Nanobody designs against a bacterial thioesterase domain-containing protein

Target sequence: MPTIRVDEGYAEVVIAVRHDFLHAAGAVHGAVYFKALDDAAFFAVNSLVNDVFVLTVSFNIYLTRPISGGEMKATGQVVHRSQRLFIAQSRLLDSDGREIAWGSGTYMRSAIPLSPEVGYE

Starting nanobody, numbered sequentially along the chain: EVQLVESGGGLVQAGGSLGLSCSASGLTFSVNYMGWYRQAPGKQREFVARINHSGGTSYADTVKGRFTISRDNAKNTVYLQMNSLKPEDTAVYYCSSLSPRGGEYWGQGTLVTVSS

Backbone model:
């Protein structure tokens, strides 16, 4: 289970690499990189939104190094905010502190309230 | 595996007070929205109170001014302080958790009985 830390407009996501993250060539699947980067950016944005679900509009990802073990640490930071739109950047580091991926995403407020009663009116 | 465990339910006289708590595990409590719902026999489950990740609260009209929701992120626990209880507050009270990514979780409930 990942460890998530959130501050105002910032988040960290730490994930231990598990064997089932690896594809046949022995490196972590790109989908895992994306999940870590998107989560870090998402929770950074979500720290600034109190009332509605936040939707990912787009995310650009750049995979720069393979990884097969250890830990991955994603950091996310909001770099632009307006009434409805947020842009956040994220970086993914291995346990030696080397960048293995990075990205940027666009996020928007939805019209859907953050409430369990969405399905239980 | 996510678990929400309510405690503090019981029998209380009308006009009395009771505090409920809900201990959460297997989730990132500090980013989740926590809430309380209740269900009386033969009735639909109804919203009671919720508290977002920033501490902002919302209440059903029927409990405003009498109930207070709070959270302790260090203890992964959400609380419901119920004052000025009425027989109409008799119900099974459920803890809920909503992830901002959409995961929804429920406790097993704790019975509150308010006698006249």
């Amino acid at each position: 289970m990942p460890t998530i830390r959130v501050d105002e407009g910032y988040a960290e996501v730490v994930i231990a690499v598990r064997h089932d993250f690896l594809h046949a060539a022995g490196a972590v699947h790109g989908a895992v990189y994306f999940k870590a980067l998107d989560d870090a950016a998402f929770f950074a944005v979500n720290s600034l939104v109190n009332d509605v679900f936040v939707l990912t509009v787009s995310f650009n990802i750049y995979l720069t190094r393979p990884i097969s073990g250890g830990e991955m640490k994603a950091t996310g930071q909001v770099v632009h905010r307006s009434q409805r739109l947020f842009i956040a950047q994220s970086r993914l580091l291995d346990s030696d502190g080397r960048e293995i991926a990075w990205g940027s995403g666009t996020y928007m407020r939805s019209a859907i309230p953050l409430s369990p009663e969405v399905g239980y009116e | 595996e996510v678990q929400l465990v309510e405690s503090g339910g019981g029998l209380v006289q009308a006009g009395g007070s009771l505090g409920l708590s809900c201990s959460a595990s297997g989730l990132t409590f500090s980013v989740n929205y926590m809430g309380w719902y209740r269900q009386a026999p033969g009735k639909q489950r109804e919203f009671v109170a919720r508290i977002n990740h920033s501490g902002g609260t919302s209440y059903a009209d029927t409990v405003k001014g009498r109930f207070t929701i709070s959270r302790d992120n260090a203890k992964n626990t959400v609380y419901l302080q119920m004052n000025s209880l009425k027989p109409e507050d008799t119900a099974v009270y459920y803890c809920s958790s909503l992830s901002p990514r959409g995961g929804e979780y429920w406790g097993q409930g704790t019975l509150v009985t308010v006698s006249s």

All structures and binding outcomes described here are computed predictions, and none has been measured.

1. The first design makes the replacement S58K in the binder's CDR2, where the serine has no consistent contact with the target. It is about level with the starting nanobody by the score, so the start remains the running best. The lysine only grazes target E121, while binder R50 loses its hydrogen bond to target S115 and binder L98 leaves target P116. The added charge seems to find no firm partner.

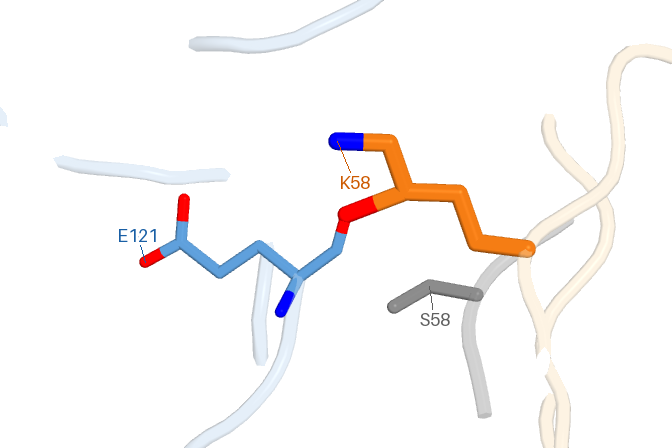
S58K beside target E121, with the old side chain in gray, the new one in orange and target residues in blue. Each close-up shows one of several predicted models, with close polar atoms joined by dashes; the discussion ignores those that don't recur across predictions.

2. L27M/R101F changes two binder loops. L27 in CDR1 brushes target M1, while R101 in CDR3 forms salt bridges with target D38 and D39 and lies against F42. This design is expected to be a far weaker binder, and it has no reliable docked model. Phenylalanine cannot pair with the two aspartates, which is a plausible cause, though the effect of L27M cannot be separated out.

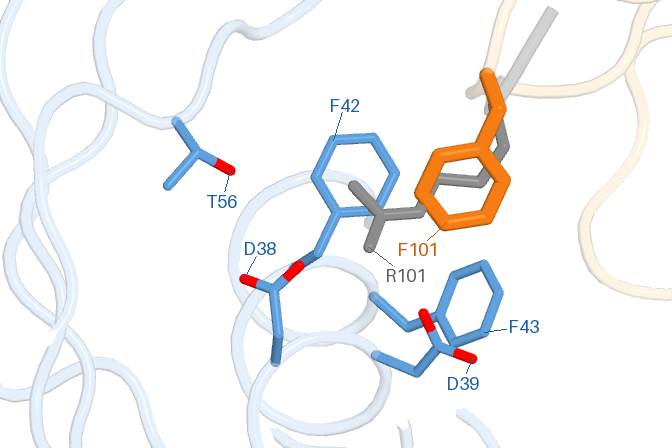
R101F with target D38, D39, F42 and F43.

3. T28S/R101Y replaces the same arginine along with CDR1's T28, which rests on target I4. The design is inferior by the score, and again its placement on the target is uncertain. Tyrosine offers a hydroxyl but no positive charge, and serine lacks threonine's methyl group. Either could matter, but the two aromatic replacements together suggest that this acidic patch wants a cation.

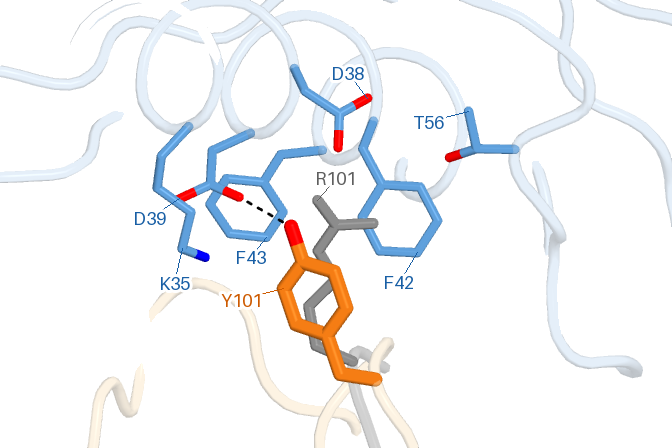
R101Y with target K35, D38, D39 and F42.

4. Y33E alters a CDR1 tyrosine that hydrogen-bonds to the backbone of target V49 and packs against N50 and L114. The design is expected to be a stronger binder and becomes the running best. The glutamate keeps the L114 contact and hydrogen-bonds to target S115 and Y120. Binder H53 now reaches the V49 backbone and target S47, although binder L98 loses S115 and P116. A slimmer polar side chain probably suits the nearby hydroxyls and lets CDR2 settle against the target.

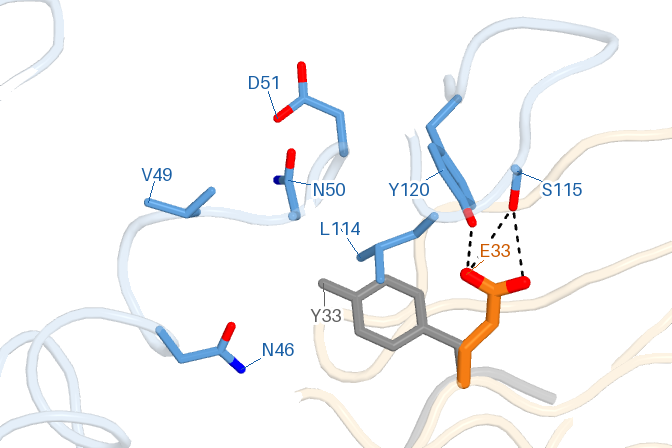
Y33E among target V49, N50, L114, S115 and Y120.

5. With Y33E carried forward, S99R changes a CDR3 serine that only just reaches target F53. By the score, this design is far inferior to the running best, and no dependable binding geometry emerges. There are thus no new contacts to interpret. Position 99 lies between binder L98 and P100, which both pack on the target, so a long charged side chain may disturb how that stretch sits.

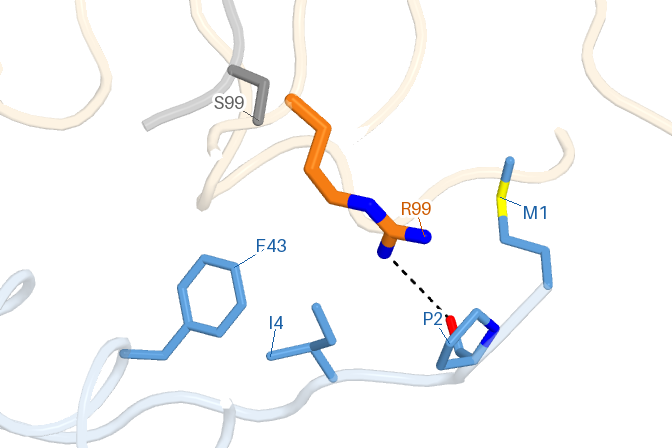
S99R with target M1, P2, I4 and F43.

6. H53W replaces the CDR2 histidine that hydrogen-bonds to the backbone of target N46 and V49 and rests against S47. A weaker binder is expected. Tryptophan keeps the V49 bond and the S47 contact and adds packing on target N50, but the N46 bond is gone. Histidine has two ring nitrogens for hydrogen bonding and tryptophan only one, and the larger surface apparently does not make up the difference.

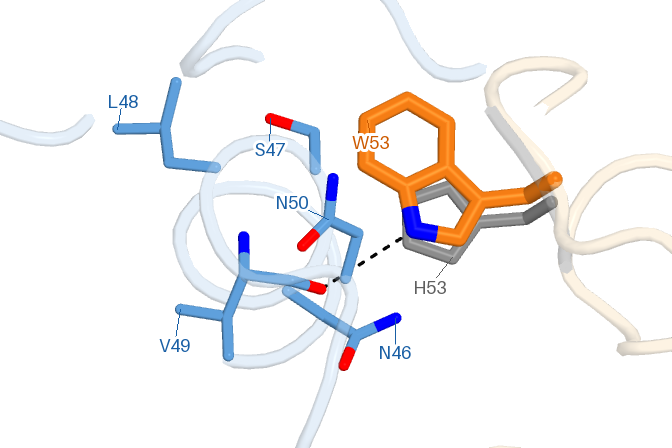
H53W against target N46, S47, V49 and N50.

7. H53W/S58K combines two CDR2 replacements. In the running best, H53 bonds to the target backbone at N46 and V49, and S58 to the backbone of target G119. The pair is inferior by the score. This time tryptophan holds the N46 bond, packing on N46 and S47, and loses V49. The lysine forms a salt bridge with target E117, while binder R50 loses its bond to S115. The new ion pair does not appear to offset the lost hydrogen bonds.

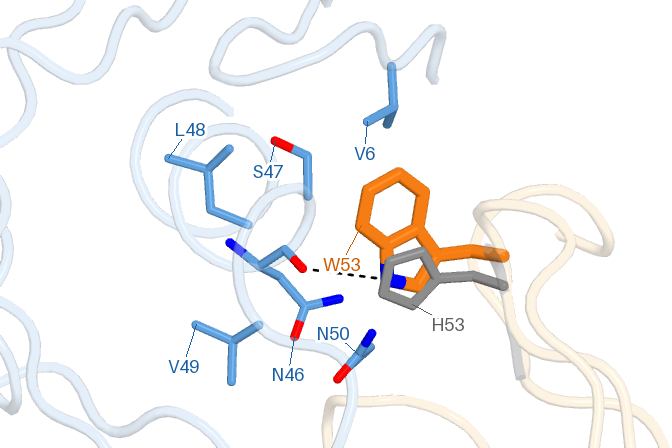
H53W with target N46, S47, V49 and N50.

8. H53S puts a small polar residue in place of the histidine that spans target N46, S47 and V49. This design is expected to bind far more weakly than the running best. Serine makes no lasting contact, and the neighboring binder N52 loses its hydrogen bond to the backbone of target N50. A hydroxyl this close to the main chain probably cannot bridge the gap, and the histidine may also help hold its neighbor in place.

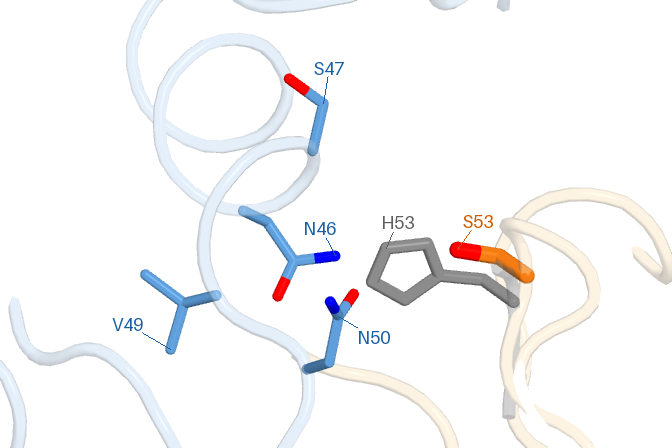
H53S with target N46, S47, V49 and N50.

9. T28I/Y59H changes the threonine lying on target I4 and a CDR2 tyrosine that skims target V118. By the score, the result is inferior. Isoleucine packs on both M1 and I4 of the target, H59 has no stable contact, and binder R50 gains a salt bridge with target E117. These contacts do not explain the decline, which cannot be assigned to either replacement alone.

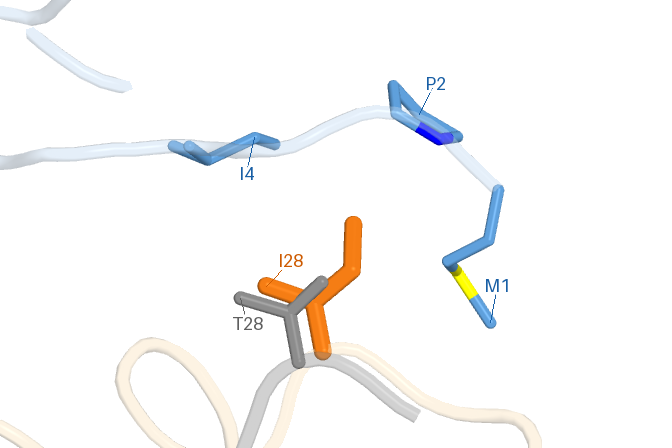
T28I near target M1, P2 and I4.

10. T28I/N52G pairs the same change beside target I4 with one at CDR2's N52, which hydrogen-bonds to the backbone of target N50 and packs on Y120. The design is far inferior by the score. Isoleucine spreads over target M1, P2 and I4, but glycine scarcely reaches Y120, and binder H53 loses its hold on N46, S47 and V49. Removing the asparagine and adding backbone flexibility may loosen CDR2, although N52G is not tested alone.

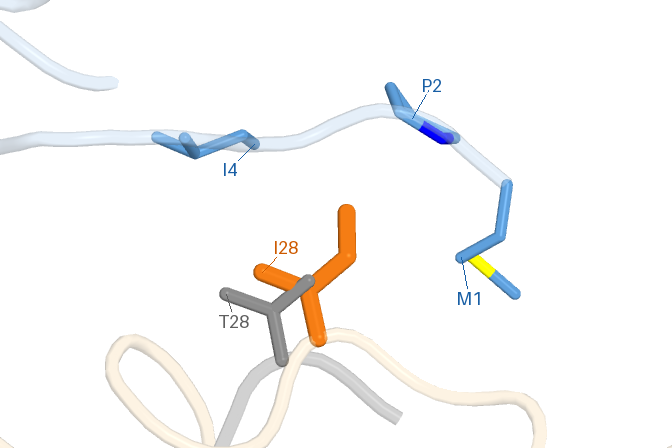
T28I with target M1, P2 and I4.

11. G103A adds a methyl group at a CDR3 position that has no regular contact with the target. The design is superior by the score, and Y33E/G103A becomes the running best. Alanine makes no steady contact either, and binder L98 loses its packing on target L114, so the contacts do not account for the gain. Alanine allows fewer backbone conformations than glycine and might steady the loop.

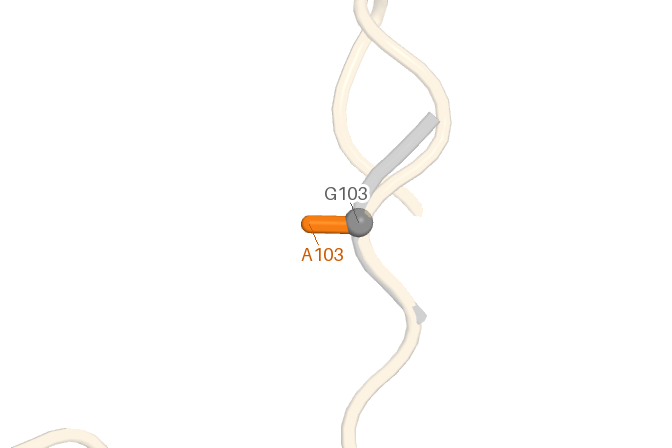
G103A, with no target residue close enough to be drawn.

12. H53W/S58K is now made on the Y33E/G103A background, where H53 still bonds to the backbone of target N46 and V49, and S58 to that of G119. It is expected to be a far weaker binder. The lysine again pairs with target E117, but tryptophan only packs on target N46 and L114, making neither backbone bond. Losing both may be why the penalty is larger than in design 7.

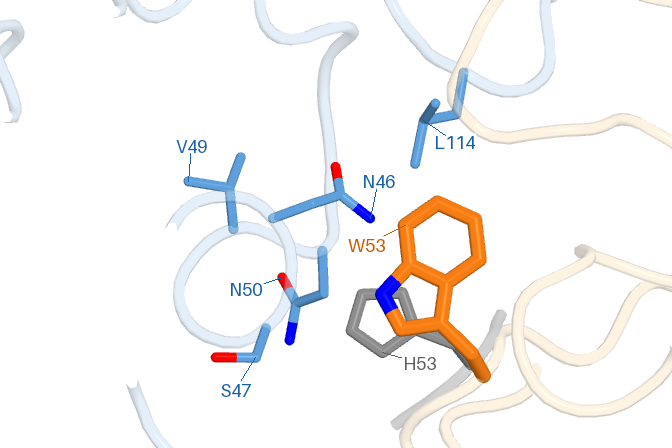
H53W among target N46, S47, V49, N50 and L114.

13. T28D/S99R introduces two charges, one where the binder rests on target I4 and one where it lightly contacts target F53. This design is far inferior to the running best by the score and cannot be placed on the target with confidence. S99R had a similarly large effect by itself on the earlier background, so it may be sufficient here. That leaves the effect of the aspartate unknown.

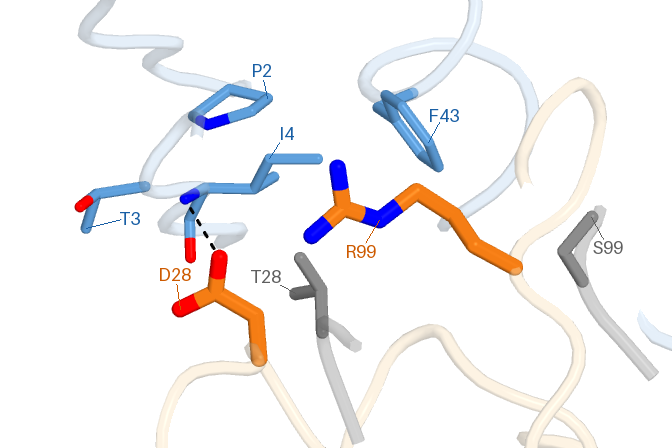
T28D/S99R with target P2, T3, I4 and F43.

14. P100V replaces the CDR3 proline that nestles against target F42, F43 and N46. Much weaker binding is expected, and the model yields no trustworthy arrangement of the complex. Valine is nonpolar and similar in size, so hydrophobicity alone seems insufficient. Proline's ring probably both fits the aromatic surface and fixes the backbone just before R101.

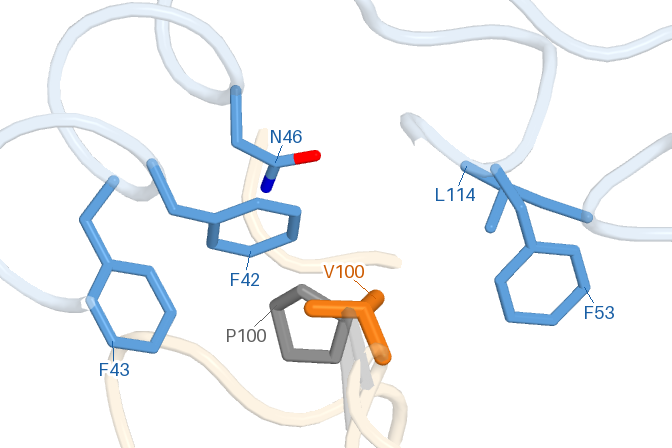
P100V with target F42, F43, N46, F53 and L114.

15. H53W is made alone on the Y33E/G103A background, again replacing the histidine that contacts target N46, S47 and V49. The design is inferior by the score. Tryptophan packs on target N46, N50 and L114 and keeps only the V49 backbone bond. In none of its models does it make both of histidine's hydrogen bonds, which supports the idea that this site rewards polar fit over bulk.

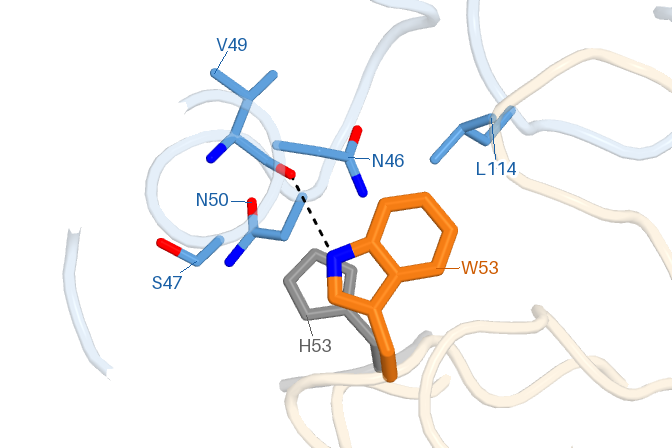
H53W beside target N46, V49, N50 and L114.

16. E33W/R50Y brings in two aromatic residues. Binder E33 packs on target L114 and Y120 and hydrogen-bonds to Y120, while R50 in CDR2 lightly touches target L114, S115, P116 and Y120. The design is expected to be a weaker binder. The nanobody shifts, with W33 on L114 and Y50 and framework Y37 on P116. Binder H53 gains a bond to target N50 but leaves S47. The extra packing may not repay the lost Y120 bond, though the two replacements cannot be judged separately.

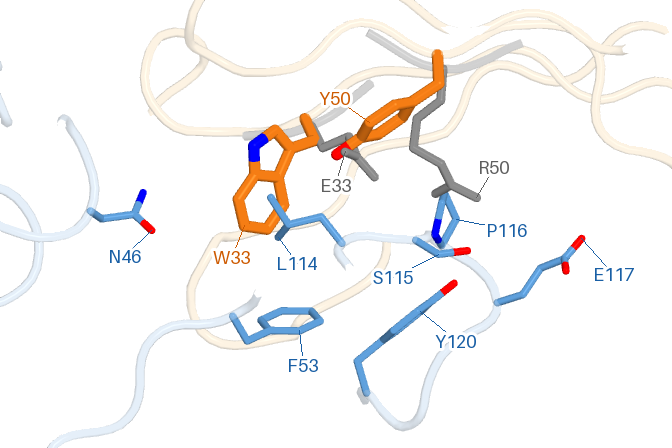
E33W/R50Y with target L114, S115, P116, E117 and Y120.

17. T28N/E33Q places amides at two CDR1 positions, where T28 rests on target I4 and E33 contacts target L114 and Y120. This design is superior by the score and becomes the running best. The nanobody shifts, and each new residue both packs on a target residue and hydrogen-bonds to its backbone, N28 with I4 and Q33 with L114. Binder Y37 gains target P116, and binder L98 regains L114 and S115. Amides can donate and accept hydrogen bonds, which may suit these exposed backbone groups, but neither replacement can take the credit alone.

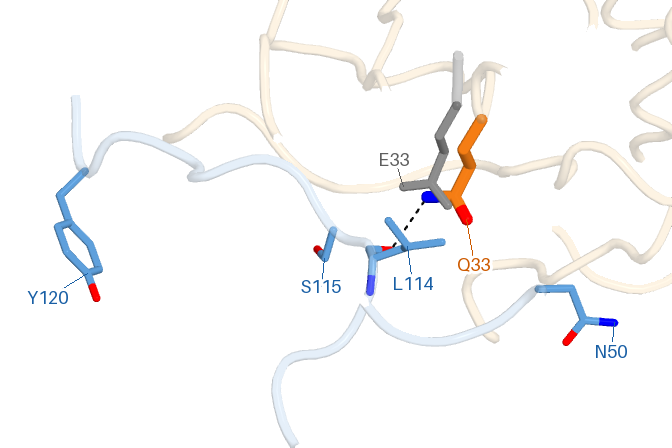
E33Q with target N50, L114, S115 and Y120.

The best design overall carries T28N/Y33Q/G103A relative to the start. It is expected to be a far stronger binder than the starting nanobody, and its interface is modelled with confidence.

Final sequence: EVQLVESGGGLVQAGGSLGLSCSASGLNFSVNQMGWYRQAPGKQREFVARINHSGGTSYADTVKGRFTISRDNAKNTVYLQMNSLKPEDTAVYYCSSLSPRGAEYWGQGTLVTVSS

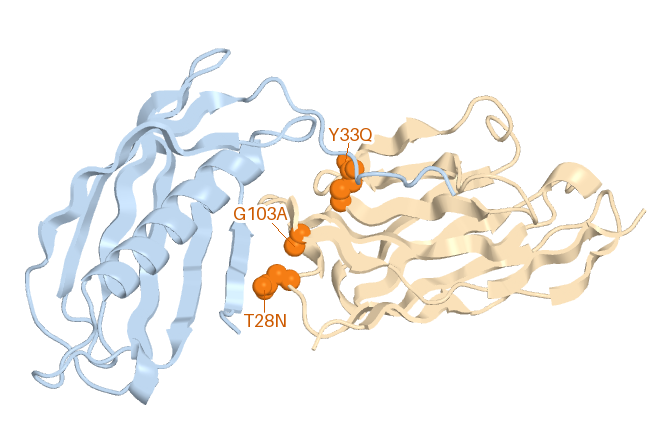
The whole final complex, with the target in pale blue, the binder in pale orange and the side chains that differ from the start as orange spheres.

The predictions favor a binder whose CDR3 matches the target's helical surface, with a proline at 100 against target F42, F43 and N46 and an arginine at 101 for D38 and D39. Binder V31 adds a small nonpolar contact with target V6 and F43, and L98 covers target F53, L114 and S115. Framework Y37 and W106 pack on target P116, as does CDR3's E104, despite lying near the like charge of target E117. These supporting residues are never varied, so their preferences remain open.

Elsewhere, the predictions favor medium-sized polar side chains that bond to the target's backbone: histidine at 53 for N46 and V49, asparagine at 52 for N50, and asparagine at 28 together with glutamine at 33 for I4 and L114. Within CDR3, serine is preferred to arginine at 99, and alanine to glycine at 103.

They argue against tryptophan or serine at 53 and valine at 100. Less certainly, because the evidence comes mostly from paired replacements, they also disfavor aromatics at 33 or 101 and glycine at 52. Extra nonpolar contact near the target's N-terminus and a lysine at 58 bring no predicted gain in the designs that carry them.